The starting design is a nanobody that rests all three of its binding loops against a bacterial nucleotidyltransferase domain-containing protein.

Target sequence: MYGLLDKDLEYILKGLSKFLQIEKALIFGSRAIGNYKKGSDIDLTIVGSEINDNILRELYDYLNEVCPIPYFFDLLHYENISNEKLKKHIDDYGKIIYNR

Starting nanobody: QVQLVESGGGLVQPGGSLRLSCAASGFPRLSGFMNWVRQPPGKGLEWVSGISSSGGFTTYADSVEGRFTIIRDNDKKMVYLQMTSLKTEDTAVYYCAKDKFNTGSSSNNPDAYDSEGQGTQVTVSS

The predicted pose of the binder on its target:
Amino acid sequence: MYGLLDKDLEYILKGLSKFLQIEKALIFGSRAIGNYKKGSDIDLTIVGSEINDNILRELYDYLNEVCPIPYFFDLLHYENISNEKLKKHIDDYGKIIYNR
Amino acid sequence: QVQLVESGGGLVQPGGSLRLSCAASGFPRLSGFMNWVRQPPGKGLEWVSGISSSGGFTTYADSVEGRFTIIRDNDKKMVYLQMTSLKTEDTAVYYCAKDKFNTGSSSNNPDAYDSEGQGTQVTVSS
Repeated sequence: MYGLLDKDLEYILKGLSKFLQIEKALIFGSRAIGNYKKGSDIDLTIVGSEINDNILRELYDYLNEVCPIPYFFDLLHYENISNEKLKKHIDDYGKIIYNR
Repeated sequence: QVQLVESGGGLVQPGGSLRLSCAASGFPRLSGFMNWVRQPPGKGLEWVSGISSSGGFTTYADSVEGRFTIIRDNDKKMVYLQMTSLKTEDTAVYYCAKDKFNTGSSSNNPDAYDSEGQGTQVTVSS
């Protein structure tokens, strides 16, 4: 699903669940649209008004440095997104992978 | 630290085409939201286009939509701007820019970006 193995999703969900401040997470971009290439980055956004820079940094490091997933994650905080077209893309095409 | 070097600018006639290049260094690979911004003569910064880390989301200022195409190659650490149907109002110094806070910015405020280079001059004139 989204070009990811079930075990890949399990590792991602494990990292997300460490932080109560994360209310929801969505995949967007090429993997959500279905036009990804082999090795495409994972565009991920997390939702939560209480998410801070420390949480973003810790999750980013977990996903990109610790997690045994062979793809690079770009991590956005939904509430910090200033581009309305990007918010609409996430709203229209984003795929929810995690709800607290 | 990321360093960005723009190239490919030049003098073209209206209706012409150019392809701008942006070479990134300081990382093993290019990541995150990338943008092209421009500064017309005697004016402030103007956002032109943006592209997500995967390349799956692209966005354009209304003034360039349909004429410009943003492309990235993360393995080669390159971002490109393919410009066609150039107009005199496209005359500017063009900069490649990474979001400072990874917000998917489409901001004209230079504080929204990490700016590393001198840019590349595009002049559209008869």

Residues are numbered sequentially along each chain, not by an antibody scheme. Every structure and binding outcome here comes from computer models of the complex, with nothing measured.

In the first loop, CDR1, Arg29 forms a salt bridge with target Asp41 and joins Ser31 against target Phe72, while Phe33 leans on target Leu86. In CDR2, Ser52, Ser53 and Ser54 share out hydrogen bonds to target Ser30, Asp41 and Asp43, and Phe57 lies along a target helix at Lys85, Leu86 and His89. In CDR3, Asn102 hydrogen-bonds to a target strand, and Thr103 and Gly104 meet the loop that follows it.

Round 1 puts glycine in place of Asn102, and the design comes out ahead in the prediction. Hydrogen bonds to target Asp74 and Leu75 give way to a backbone-to-backbone bond with target His77, and neighbouring Phe101 settles against target Leu56 and Arg57. Glycine's flexibility probably lets CDR3 seat better. This becomes the working design, on which further swaps are made.

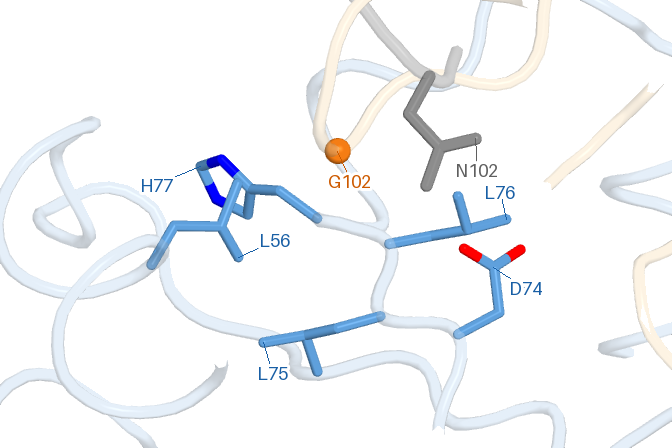
Glycine in place of Asn102, with the old residue gray, the new one orange, and target Leu56, Asp74, Leu75 and His77 blue. Dashes in these pictures mark polar contacts in a single prediction; only those that persist from model to model count as bonds in the text.

Round 2 pairs isoleucine in place of Phe33 with leucine in place of Phe57; predicted binding is essentially unchanged. Position 33 shifts from target Leu86 to Leu76, and position 57 trades target Lys85 for Phe28. Both remain hydrophobic and find nonpolar partners. Neither swap is kept.

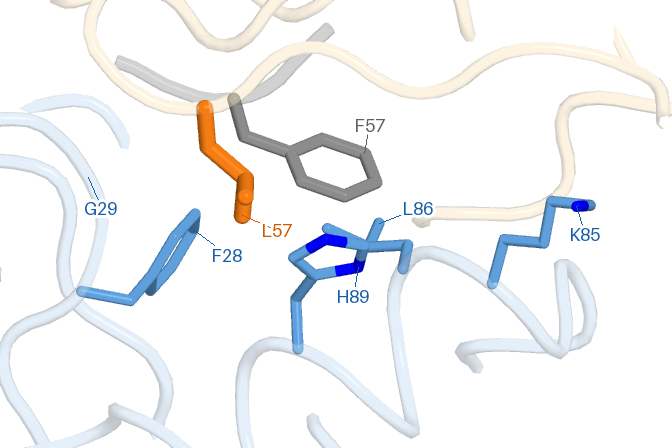
Leucine in place of Phe57, with target Phe28, Lys85, Leu86 and His89.

Round 3 tries leucine in place of Phe57 alone, which is predicted to weaken binding. Leucine holds target Leu86 and His89 but leaves Lys85 to binder Thr59, and two CDR2 hydrogen bonds to target Asp43 disappear. The broader ring seems to fit the helix better, and it stays. By comparison, Ile33 appears to offset this loss in round 2.

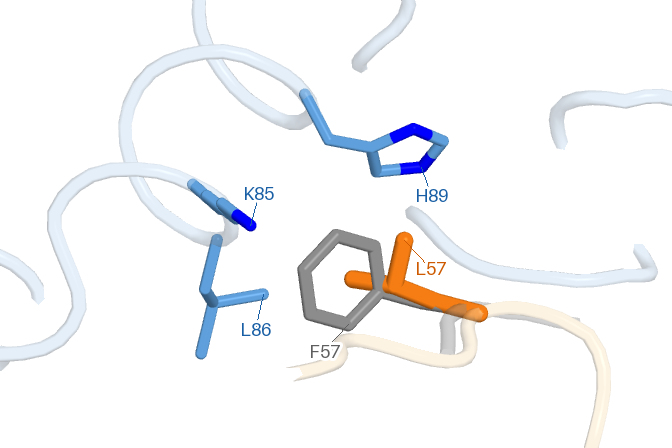
Leucine in place of Phe57, with target Lys85, Leu86 and His89.

Round 4 brings arginine in place of Gly32 in CDR1 and tyrosine in place of Gly56 in CDR2. The result is expected to be a weaker binder and is dropped. Arginine finds little to touch, while tyrosine presses on target Gly29, Ser30 and Ile33, which glycine only grazes. New hydrogen bonds appear in CDR1, but Ser31, Ser52 and Ser54 each lose a contact, suggesting that the added bulk shifts both loops.

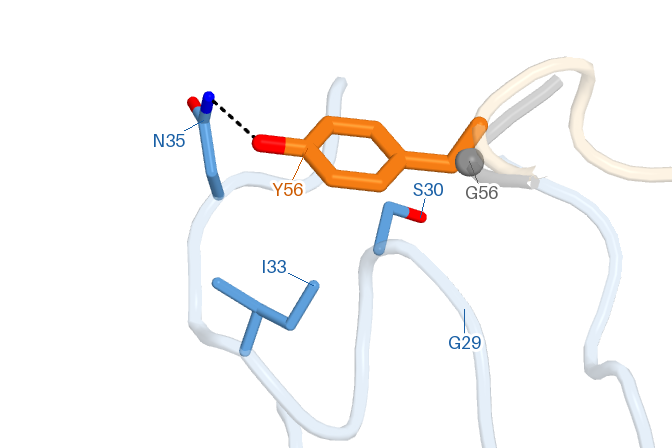
Tyrosine in place of Gly56, with target Gly29, Ser30, Ile33 and Asn35.

In round 5, glutamate in place of Gly32 comes out behind in the prediction. Either residue only brushes target Tyr60 and Asp74, so the contacts offer no explanation. Repulsion from that aspartate or reduced backbone freedom could be responsible. Glycine stays.

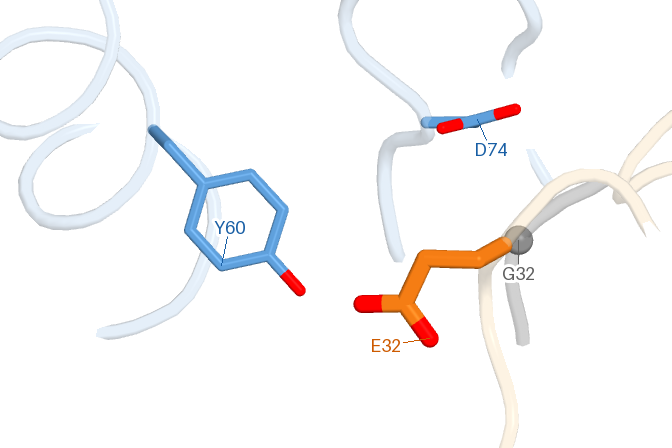
Glutamate in place of Gly32, with target Tyr60 and Asp74.

Round 6 combines lysine in place of Gly32 with histidine in place of Ser52 and is predicted to weaken binding greatly. The nanobody can no longer be placed reliably, so its new contacts are unknown. Histidine may fit poorly where serine bonds to target Asp43, but either swap could be at fault. Both are discarded.

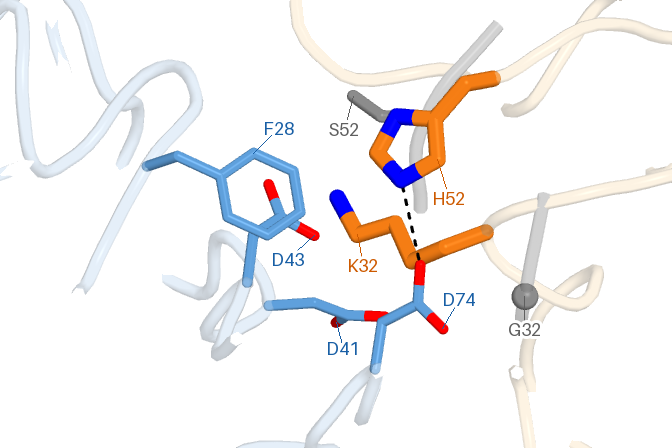
Histidine in place of Ser52 and lysine in place of Gly32, with target Phe28, Asp41, Asp43 and Asp74.

With alanine in place of Gly56 and serine in place of Thr103, round 7 falls behind in the prediction. The new methyl group meets target Gly29 and Ser30, while Ser52 and Ser53 lose their bonds to target Asp43. Position 103 makes only faint contact before and after. Even a methyl may nudge CDR2, though the swaps are not separated, and neither is kept.

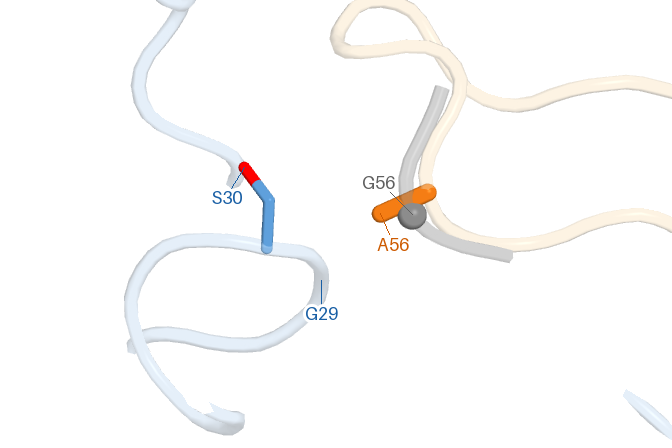
Alanine in place of Gly56, with target Gly29 and Ser30.

Round 8 uses glycine in place of Arg29 and lysine in place of Ser53, and a weaker binder is expected. Lysine takes over the salt bridge to target Asp41, but positions 29 and 31 both let go of target Phe72. Relocating the charge apparently does not replace all that arginine provides. The working design stands.

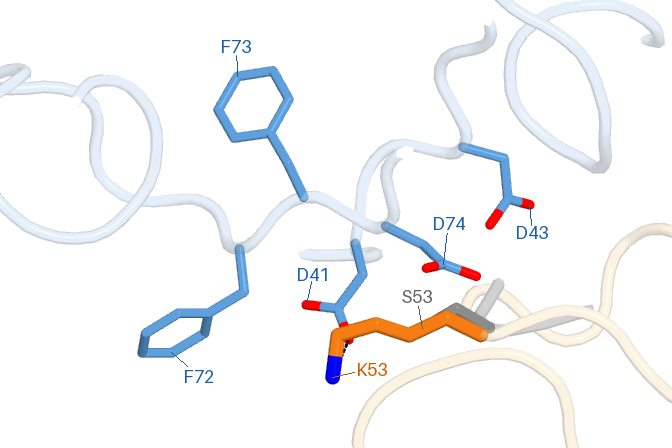
Lysine in place of Ser53, with target Asp41, Asp43, Phe72 and Asp74.

Round 9 puts tyrosine in place of both Ser31 and Phe33, a pair predicted to weaken binding. Position 31 leaves target Phe72 for target Tyr60, while Tyr33 keeps target Leu86 and adds a hydrogen bond to Asn83. The added bond does not rescue the pair, and the contacts give no clear cause. Both swaps are dropped.

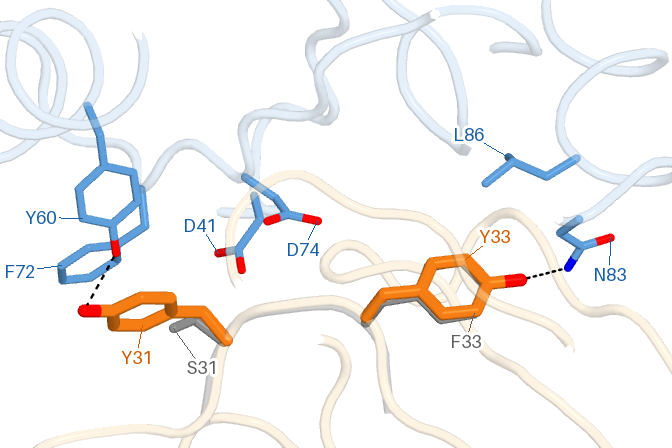
Tyrosine in place of Ser31 and Phe33, with target Tyr60, Phe72, Asn83 and Leu86.

In round 10, aspartate in place of both Ser52 and CDR3's Asn109 comes out about level in the prediction. Asp52 exchanges a hydrogen bond to target Asp43 for a close approach of like charges, and position 109 has no lasting contact either way. The contacts do not explain why the repulsion is tolerated. Nothing is carried forward.

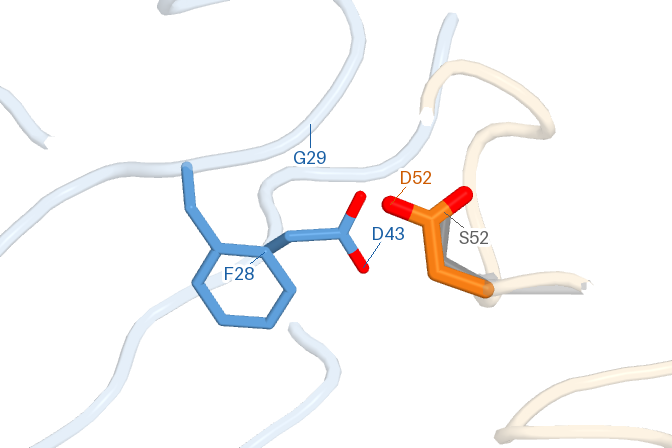
Aspartate in place of Ser52, with target Phe28, Gly29 and Asp43.

Round 11 combines isoleucine in place of Phe33 with asparagine in place of Ser52 and is predicted to strengthen binding. Position 33 again moves from target Leu86 to Leu76, asparagine preserves the bond to target Asp43, and Thr59 gains contacts with target Asn83 and Lys85. A good aliphatic fit at position 33 would agree with rounds 2 and 3, though asparagine may contribute. Both swaps join the working design.

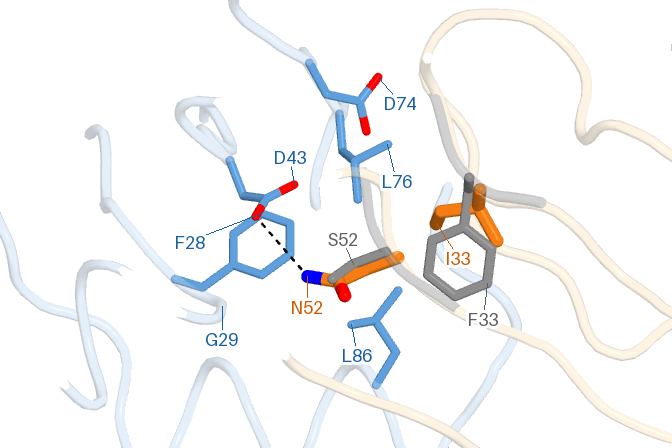
Isoleucine in place of Phe33 and asparagine in place of Ser52, with target Phe28, Asp43, Leu76 and Leu86.

Round 12 tries isoleucine in place of Arg29 and lysine in place of Ser53, and comes out far behind in the prediction. No dependable binding arrangement emerges. Both original side chains engage target Asp41, so replacing them together plausibly removes an anchor. Both are retained.

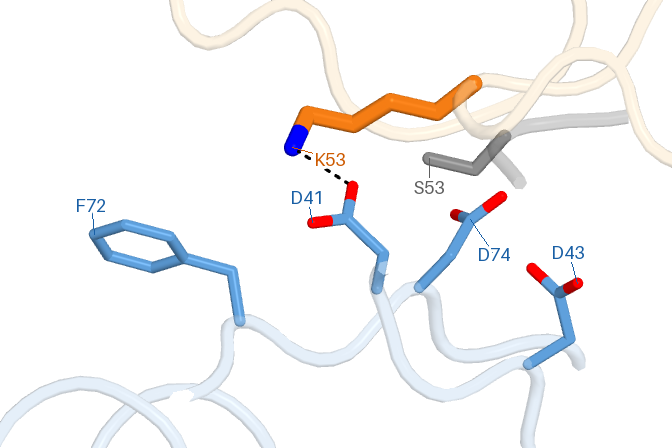
Lysine in place of Ser53, with target Asp41, Asp43, Phe72 and Asp74.

Round 13 brings leucine in place of Asn52 and threonine in place of Ser105, giving what is expected to be a stronger binder. Leucine gives up the hydrogen bond to target Asp43 but nestles against that residue and target Phe28 and Leu86. In CDR3, threonine turns a glancing contact into a hydrogen bond with target Ser82. Hydrophobic burial, the new bond or both may account for the gain, and the pair is carried forward.

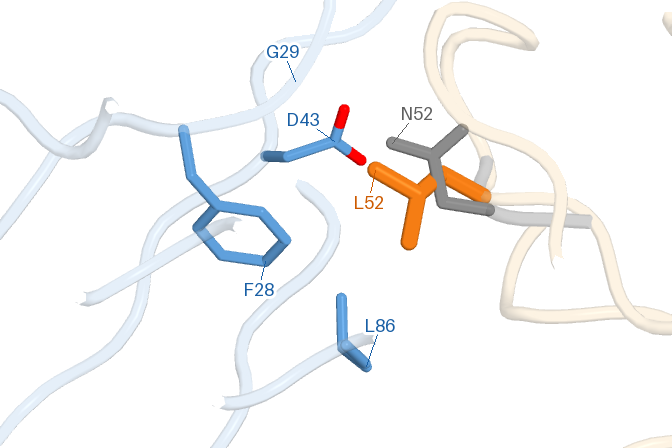
Leucine in place of Asn52, with target Phe28, Gly29, Asp43 and Leu86.

In round 14, phenylalanine in place of Arg29 is predicted to weaken binding sharply. The salt bridge to target Asp41 and the contact with target Phe72 both vanish, and the ring finds no stable partner. Arginine probably suits this spot by combining a positive tip with a long stem that can lie against a ring. It stays.

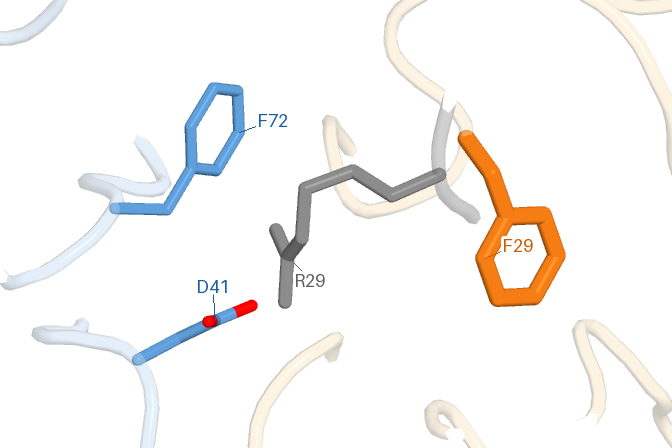
Phenylalanine in place of Arg29, with target Asp41 and Phe72.

Round 15 puts leucine in place of Gly56 and, just past CDR2, methionine in place of Thr59. It lands far behind in the prediction and is set aside. Leucine reaches target Ser30, Tyr36 and Lys37, while Ser54 loses target Asp41 and Asp43. Methionine touches target Leu86 but forfeits threonine's hydrogen bond to Asn83 and contact with Lys85. The new packing seems a poor exchange for those polar bonds.

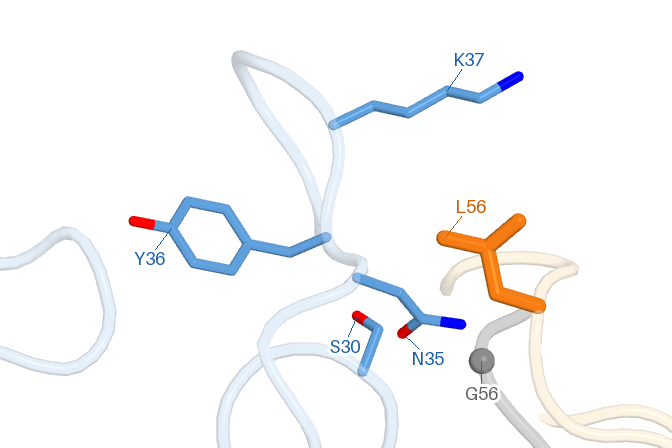
Leucine in place of Gly56, with target Ser30, Asn35, Tyr36 and Lys37.

Round 16, with serine in place of Gly56 and alanine in place of Phe57, is expected to give a much weaker binder. Serine gains a hydrogen bond to the backbone of target Ser30, but alanine loses target Lys85 and Leu86 and scarcely reaches His89. Uncovering the helix is the likely cost, consistent with round 3, although serine may share the blame. Neither is adopted.

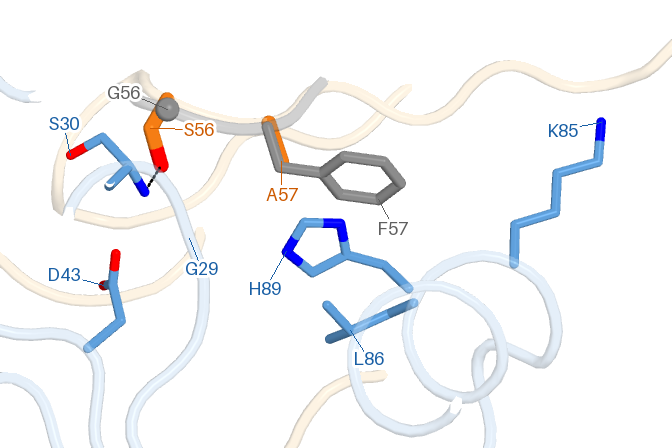
Serine in place of Gly56 and alanine in place of Phe57, with target Ser30, Lys85, Leu86 and His89.

Round 17 pairs aspartate in place of Ser54 with asparagine in place of Gly102 and is predicted to weaken binding greatly. Aspartate bonds to target Ser30 but sets a negative charge beside target Asp43, serine's former partner. Asparagine touches target Leu56 and loses the backbone bond to His77. Either change could hurt, and both are rejected.

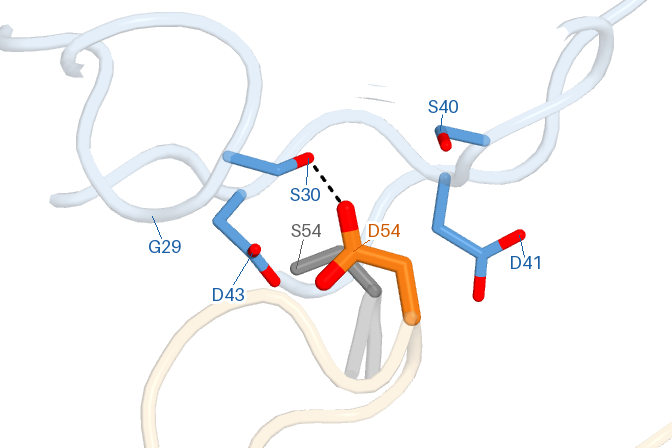
Aspartate in place of Ser54, with target Ser30, Ser40, Asp41 and Asp43.

The best design overall is that of round 13, which carries Ile33, Leu52, Gly102 and Thr105. It comes out far ahead of the start in the prediction, and its interface is modelled with confidence.

Final nanobody: QVQLVESGGGLVQPGGSLRLSCAASGFPRLSGIMNWVRQPPGKGLEWVSGILSSGGFTTYADSVEGRFTIIRDNDKKMVYLQMTSLKTEDTAVYYCAKDKFGTGTSSNNPDAYDSEGQGTQVTVSS

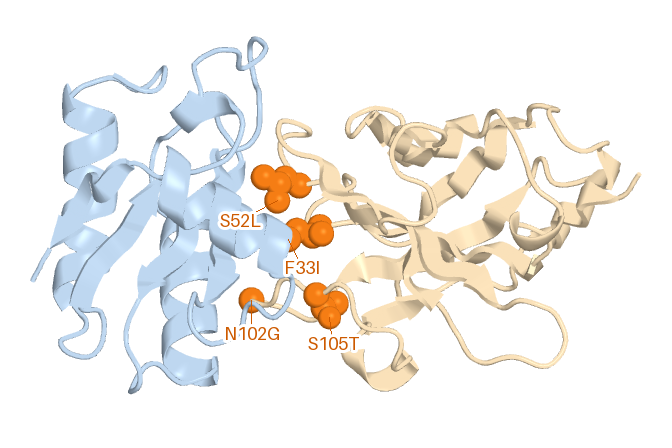
The whole final complex, with the target pale blue, the binder pale orange, and side chains that differ from the start as orange spheres.

Against this target, the predictions favor a binder that serves both an acidic patch and its hydrophobic neighbours. For the acidic patch, that means arginine at position 29, spanning target Asp41 and Phe72, and small neutral hydrogen-bond donors at 53 and 54, facing target Asp41 and Asp43. For the hydrophobic surface, it means an aromatic ring at 57 along the helix, isoleucine at 33 against target Leu76, and leucine at 52 against target Phe28 and Leu86. In CDR3, the predictions favor glycine at 102 for backbone pairing with target His77, and threonine at 105 beside target Ser82, though Thr105 and Leu52 are tested only together. Around the rim, Thr59 bonds to target Asn83, and binder Asp62 and Glu65 form salt bridges with target Lys85.

The predictions argue against removing Arg29, shrinking Phe57 or putting a charged side chain in place of Gly32. On the weaker evidence of paired swaps, they also discourage enlarging Gly56, lysine at 53 and aspartate at 54. New contacts often fail to improve predicted binding when established ones are lost in the exchange.